User: The target is 6-carboxy-5,6,7,8-tetrahydropterin synthase from Flammeovirgaceae.

Target sequence: MKIFKSYTFEAAHFLPHMPEGHPCRRIHGHSWKMELHFDGELVMPYEWLIDFHEIDTAVDPIYKILDHNFLNEVEGLENPTSEVISIWVWNKVKAKLPALYKVVIFETPEAGSEYLGE

Starting nanobody, numbered sequentially: QVQLVESGGGLVQPGGSLRLSCAASGFTFEINSMGWYRQAPGKQRELVARFKDEDYTKYADSVKGRFTISGDNAKNTVYLQMNSLKPEDTAVYYCNALARDREDREVYEHYWGQGTQVTVSS

Expert: All structures and binding changes here are computed predictions, not laboratory measurements.

User: The binder's Asn32, in CDR1, hydrogen-bonds to the backbone of target His68. Would asparagine 32 to leucine change predicted binding?

Expert: Yes, it strengthens, and this mutant becomes the reference. Leucine gives up the hydrogen bond but rests against target His68, Asn69 and Phe70, which suggests this loop welcomes a nonpolar neighbor.

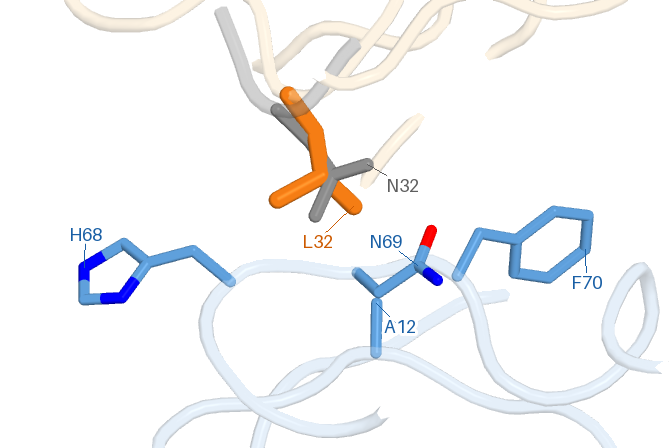
Asparagine 32 to leucine near His68, Asn69 and Phe70, with the old side chain gray, the new orange and target residues blue. Each close-up shows one of several predicted models, with close polar atoms joined by dashes; the text goes by what most predictions agree on, which may be fewer bonds.

User: His110, in CDR3, grazes target Ile27 and Phe70. Does the histidine 110 to methionine mutant retain less predicted affinity than the reference?

Expert: Yes, it retains less. Methionine packs against both, but Leu32 loses target Phe70, Val107 loses target Arg26, and Tyr108 loses its backbone hydrogen bond to target Ile27. Those losses may outweigh the local gain.

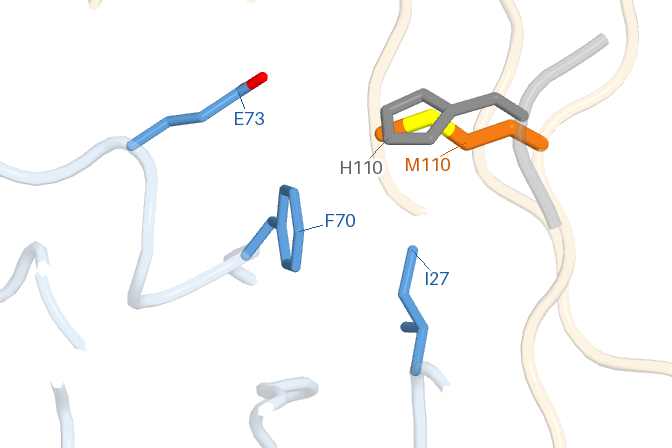
Histidine 110 to methionine near target Ile27 and Phe70.

User: Arg100, in CDR3, has no lasting target contact. Would arginine 100 to glutamine likely compromise the binder's hold?

Expert: Yes, severely: the prediction no longer places the binder reliably. The contacts do not explain why.

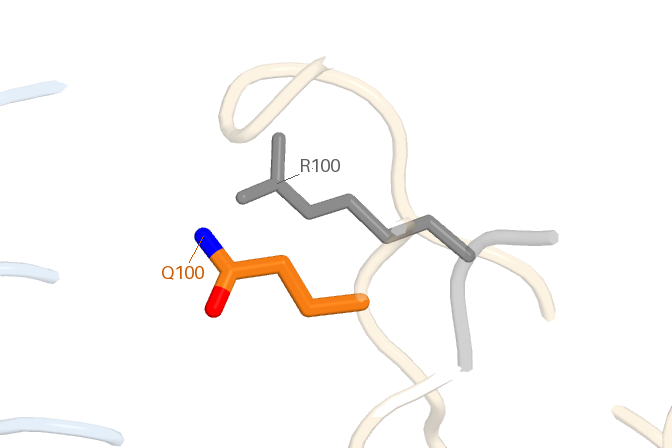
Arginine 100 to glutamine, with no target residue close enough to draw.

User: In CDR2, Tyr56 touches target Ile65, Asn69 and Val74, and both it and Lys58 hydrogen-bond to the target's Glu73 backbone. In CDR3, Glu109 forms a salt bridge with target Arg26. Do tyrosine 56 to phenylalanine, lysine 58 to arginine and glutamate 109 to leucine together impair predicted binding?

Expert: Yes, greatly, leaving no dependable pose. Losing the hydroxyl, reshaping the positive side chain or removing the salt bridge could each contribute.

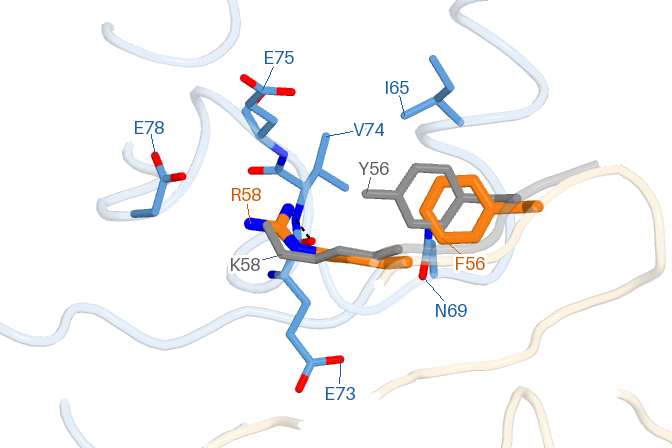
Tyrosine 56 to phenylalanine and lysine 58 to arginine near target Ile65, Asn69 and Glu73.

User: Lys58 also lies against target Glu73. Does predicted binding survive lysine 58 to glycine alone?

Expert: No, it weakens sharply and the placement becomes uncertain. Glycine has no side chain to reach Glu73, and may also loosen the binder's backbone.

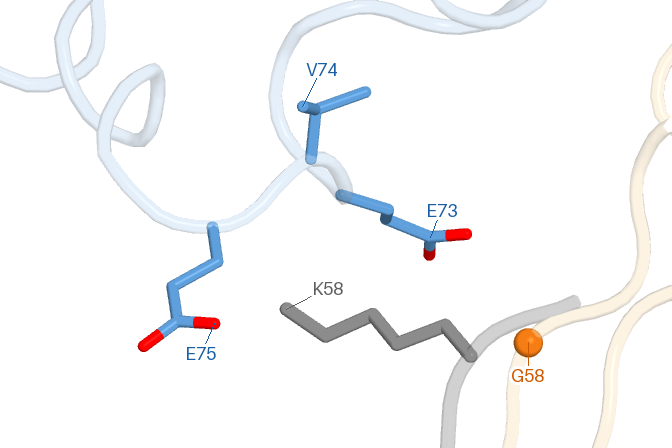
Lysine 58 to glycine near target Glu73, Val74 and Glu75.

User: Leu32 touches target His68, Asn69 and Phe70, and CDR3's Leu98 also touches Phe70. Tyr108 covers target Ala12, Ile27 and Gly29. Where does a mutant with leucine 32 to methionine, leucine 98 to glycine and tyrosine 108 to histidine stand?

Expert: Far behind the reference in predicted binding, with no convincing pose. Reduced nonpolar packing is a plausible cause, though no single substitution can be blamed.

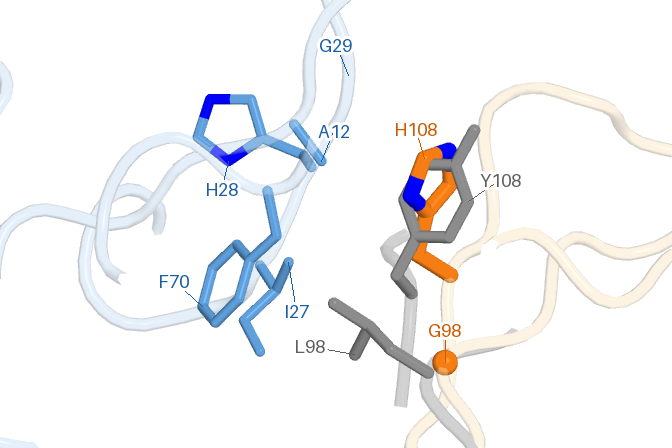
Tyrosine 108 to histidine and leucine 98 to glycine, laid onto the earlier pose, near target Ala12, Ile27 and Phe70.

User: CDR1's Glu30 makes no steady contact. CDR2's Lys52 hydrogen-bonds to the backbones of target Lys64 and Asp67 and touches His68 and Asn69, while Leu98 meets Phe70. Would glutamate 30 to serine, lysine 52 to glutamine and leucine 98 to methionine alter binding?

Expert: Yes, it is predicted to be much weaker, without a settled pose. Losing lysine's charged tip, which suits backbone carbonyls, is one suspect among the three.

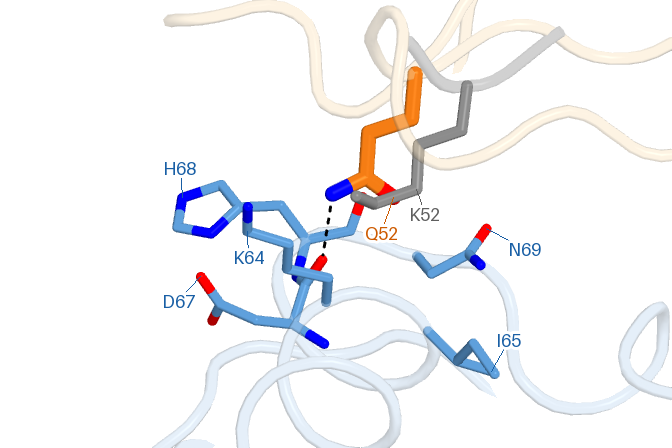
Lysine 52 to glutamine near target Lys64, Asp67, His68 and Asn69.

User: Returning to Tyr56, against target Ile65, Asn69, Glu73 and Val74, does the tyrosine 56 to histidine mutant retain less affinity?

Expert: Yes, far less is predicted, and the binder's position is uncertain. The smaller, more polar ring probably covers Ile65 and Val74 poorly.

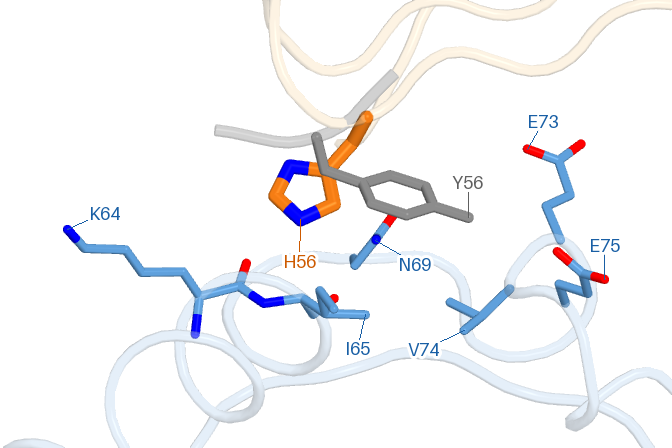
Tyrosine 56 to histidine near target Ile65, Asn69, Glu73 and Val74.

User: In CDR3, Leu98 touches target Phe70, Arg100 has no steady partner, and Glu106 shares a backbone hydrogen bond with target Gly29. Would leucine 98 to phenylalanine, arginine 100 to glutamine and glutamate 106 to histidine likely compromise the hold?

Expert: Unlikely; the predicted hold tightens, and all three enter the reference. Phe98 spans target Ala12, Asn69 and Phe70, while Gln100 brushes His68. His106 keeps the backbone bond, packs against target Gly29 and His30, and hydrogen-bonds to Ser31.

Elsewhere, the binder's Asp55 and Arg105 gain salt bridges to target Lys64 and Glu10 respectively, and Arg105 bonds to Ser31. Leu32 loses Asn69 and Phe70, and Lys52 loses its Lys64 bond. Since Gln100 alone fared badly, the new rings are plausible contributors, but neither is isolated.

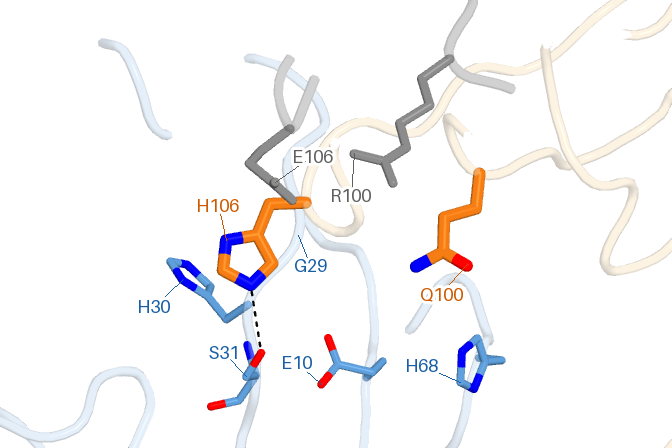
Glutamate 106 to histidine and arginine 100 to glutamine near target Gly29, His30, Ser31 and His68.

User: Tyr108 now lies on target Ala11, Ala12 and Gly29. Does tyrosine 108 to serine impair predicted binding?

Expert: Yes, heavily, and no reliable pose remains. These small target residues probably offer a flat surface that a ring covers and serine cannot.

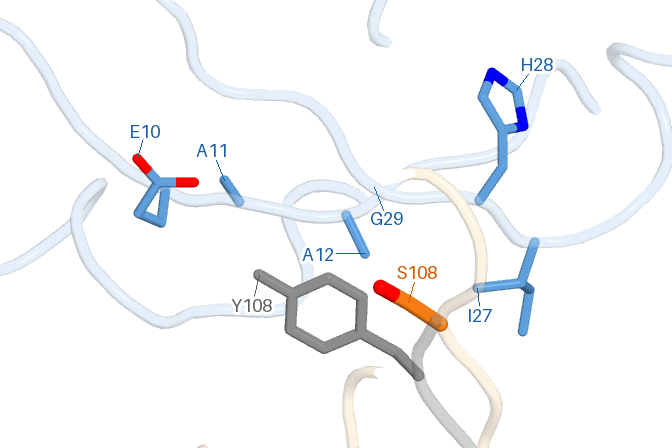
Tyrosine 108 to serine near target Ala11, Ala12 and Gly29.

User: Lys52 still bonds to the target's Asp67 backbone and touches His68 and Asn69. Does predicted binding survive lysine 52 to threonine?

Expert: No, it falls steeply, with the placement unresolved. Threonine is short and uncharged, so it probably cannot reach that backbone.

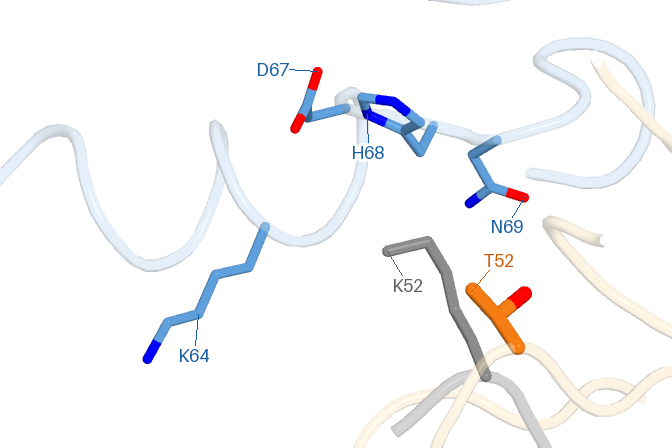
Lysine 52 to threonine near target Asp67, His68 and Asn69.

User: CDR2's Asp55 pairs with target Lys64, Tyr108 covers Ala11, Ala12 and Gly29, and His110 touches Phe70. Where do aspartate 55 to glutamate, tyrosine 108 to phenylalanine and histidine 110 to phenylalanine leave the binder?

Expert: About level with the reference in predicted binding, so they are not kept. Glu55 preserves the salt bridge, Phe108 covers the same surface, and Phe110 adds target Ile27. The hydroxyl at 108 seems dispensable, though opposing effects could cancel.

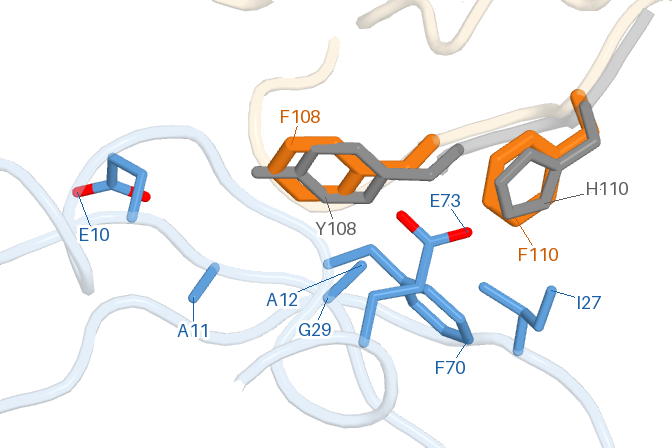
Tyrosine 108 to phenylalanine and histidine 110 to phenylalanine near target Ala12, Ile27, Gly29 and Phe70.

User: Tyr56 now packs only against target Ile65. Would tyrosine 56 to threonine change predicted binding?

Expert: Yes, it becomes much weaker. Threonine makes no lasting contact, Lys52 loses target Asn69, and Asp55 no longer packs against Lys64. The large ring may steady its CDR2 neighbors.

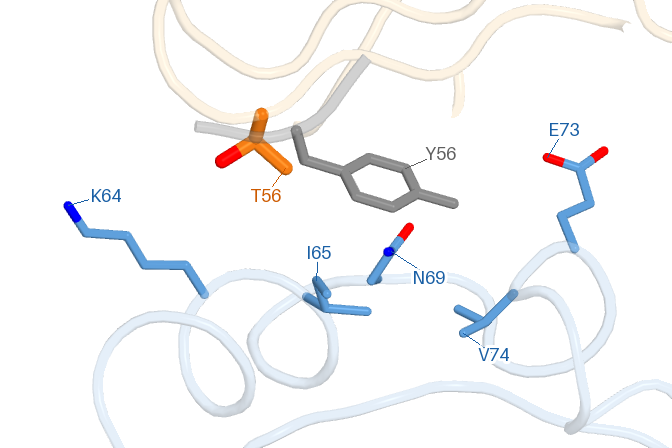
Tyrosine 56 to threonine near target Lys64, Ile65 and Asn69.

User: In this reference, His110 rests on target Phe70. Does the histidine 110 to methionine mutant retain less predicted affinity here?

Expert: No, it holds more and becomes the reference. Methionine reaches the nonpolar Ile27 and Phe70, as before, but without the earlier losses elsewhere. Its value apparently depends on the surrounding CDR3.

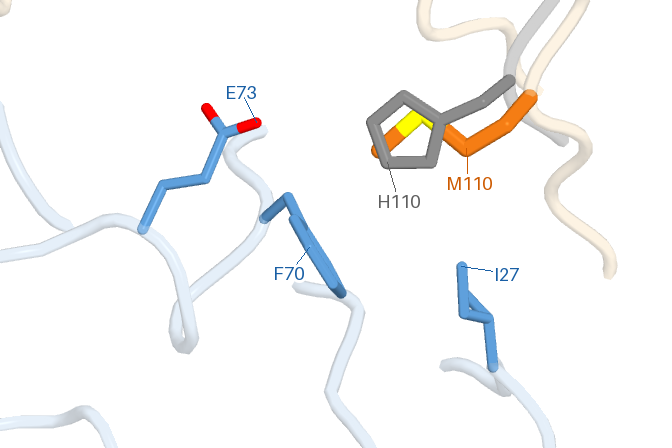
Histidine 110 to methionine beside target Ile27 and Phe70.

User: Arg105, in CDR3, forms a salt bridge with target Glu10 and hydrogen-bonds to Ser31. Would arginine 105 to glutamate likely compromise the hold?

Expert: Unlikely; the predicted hold stays about the same, and the reference stands. Glutamate keeps a Ser31 bond while sitting near the like-charged Glu10, suggesting the salt bridge contributes little.

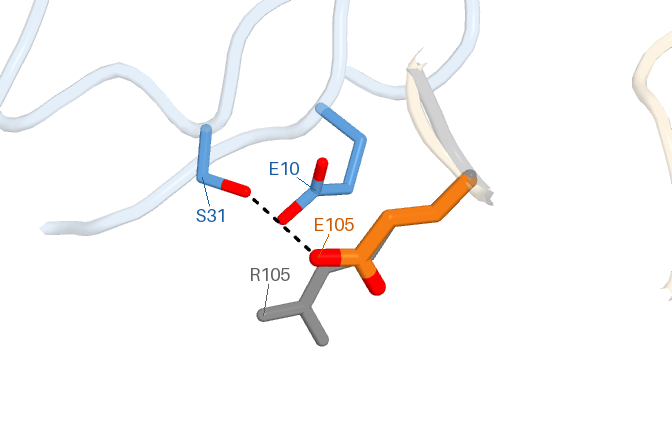
Arginine 105 to glutamate near target Glu10 and Ser31.

User: Does arginine 105 to tyrosine, at that same Glu10 and Ser31 contact, impair binding?

Expert: No, predicted binding is essentially intact, and Arg105 stays. Tyrosine has no steady target contact, so the Ser31 bond also appears expendable.

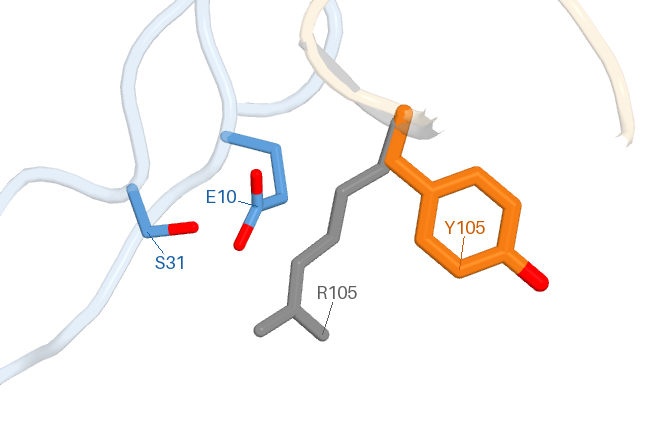
Arginine 105 to tyrosine near target Glu10 and Ser31.

User: Phe98 spans target Ala12, Asn69 and Phe70, Gln100 brushes His68, and Tyr108 covers Ala11, Ala12 and Gly29. Does predicted binding survive phenylalanine 98 to methionine, glutamine 100 to histidine and tyrosine 108 to aspartate?

Expert: No, it drops drastically, leaving no trustworthy pose. Removing two rings and putting a charge on a nonpolar patch may explain it, though the effects cannot be separated.

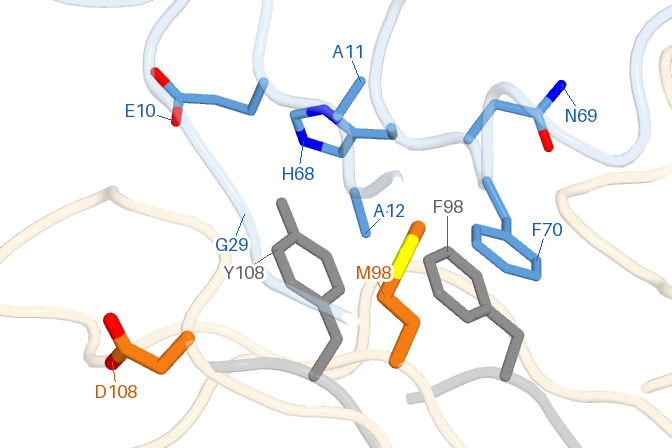
Phenylalanine 98 to methionine and tyrosine 108 to aspartate near target Ala12, Gly29 and Phe70.

User: Which design is best overall?

Expert: The one carrying Leu32, Phe98, Gln100, His106 and Met110. It is predicted to bind far better than the start, with a moderately confident interface.

Final sequence: QVQLVESGGGLVQPGGSLRLSCAASGFTFEILSMGWYRQAPGKQRELVARFKDEDYTKYADSVKGRFTISGDNAKNTVYLQMNSLKPEDTAVYYCNAFAQDREDRHVYEMYWGQGTQVTVSS

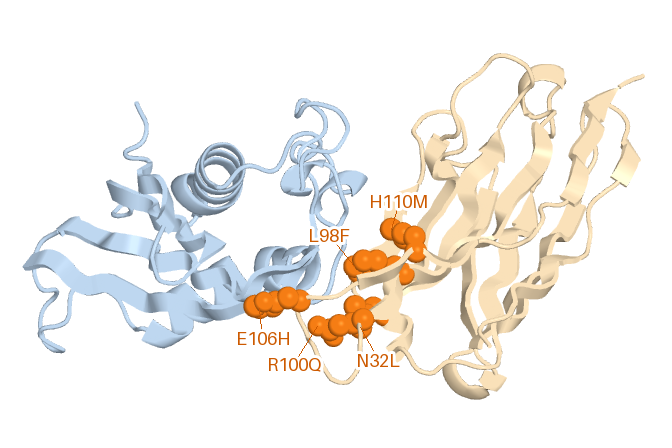
The final complex, with the target pale blue, the binder pale orange and side chains differing from the start as orange spheres.

User: What does this target want from a binder?

Expert: The predictions favor nonpolar cover: an aromatic ring at binder position 108 over target Ala11, Ala12 and Gly29, tyrosine at 56 against Ile65, and leucine at 32 by His68. Methionine at 110 suits Ile27 and Phe70, but helps only alongside Phe98, Gln100 and His106, a set favored as a group.

They also favor lysines at 52 and 58, reaching the backbones of target Asp67 and Glu73. The binder's Tyr37, Leu47 and Arg50 meet Glu73 too, but are untested. Position 105 tolerates varied chemistry. Avoid shortening 52, 56, 58 or 108, and avoid assuming a substitution behaves the same once its neighbors change.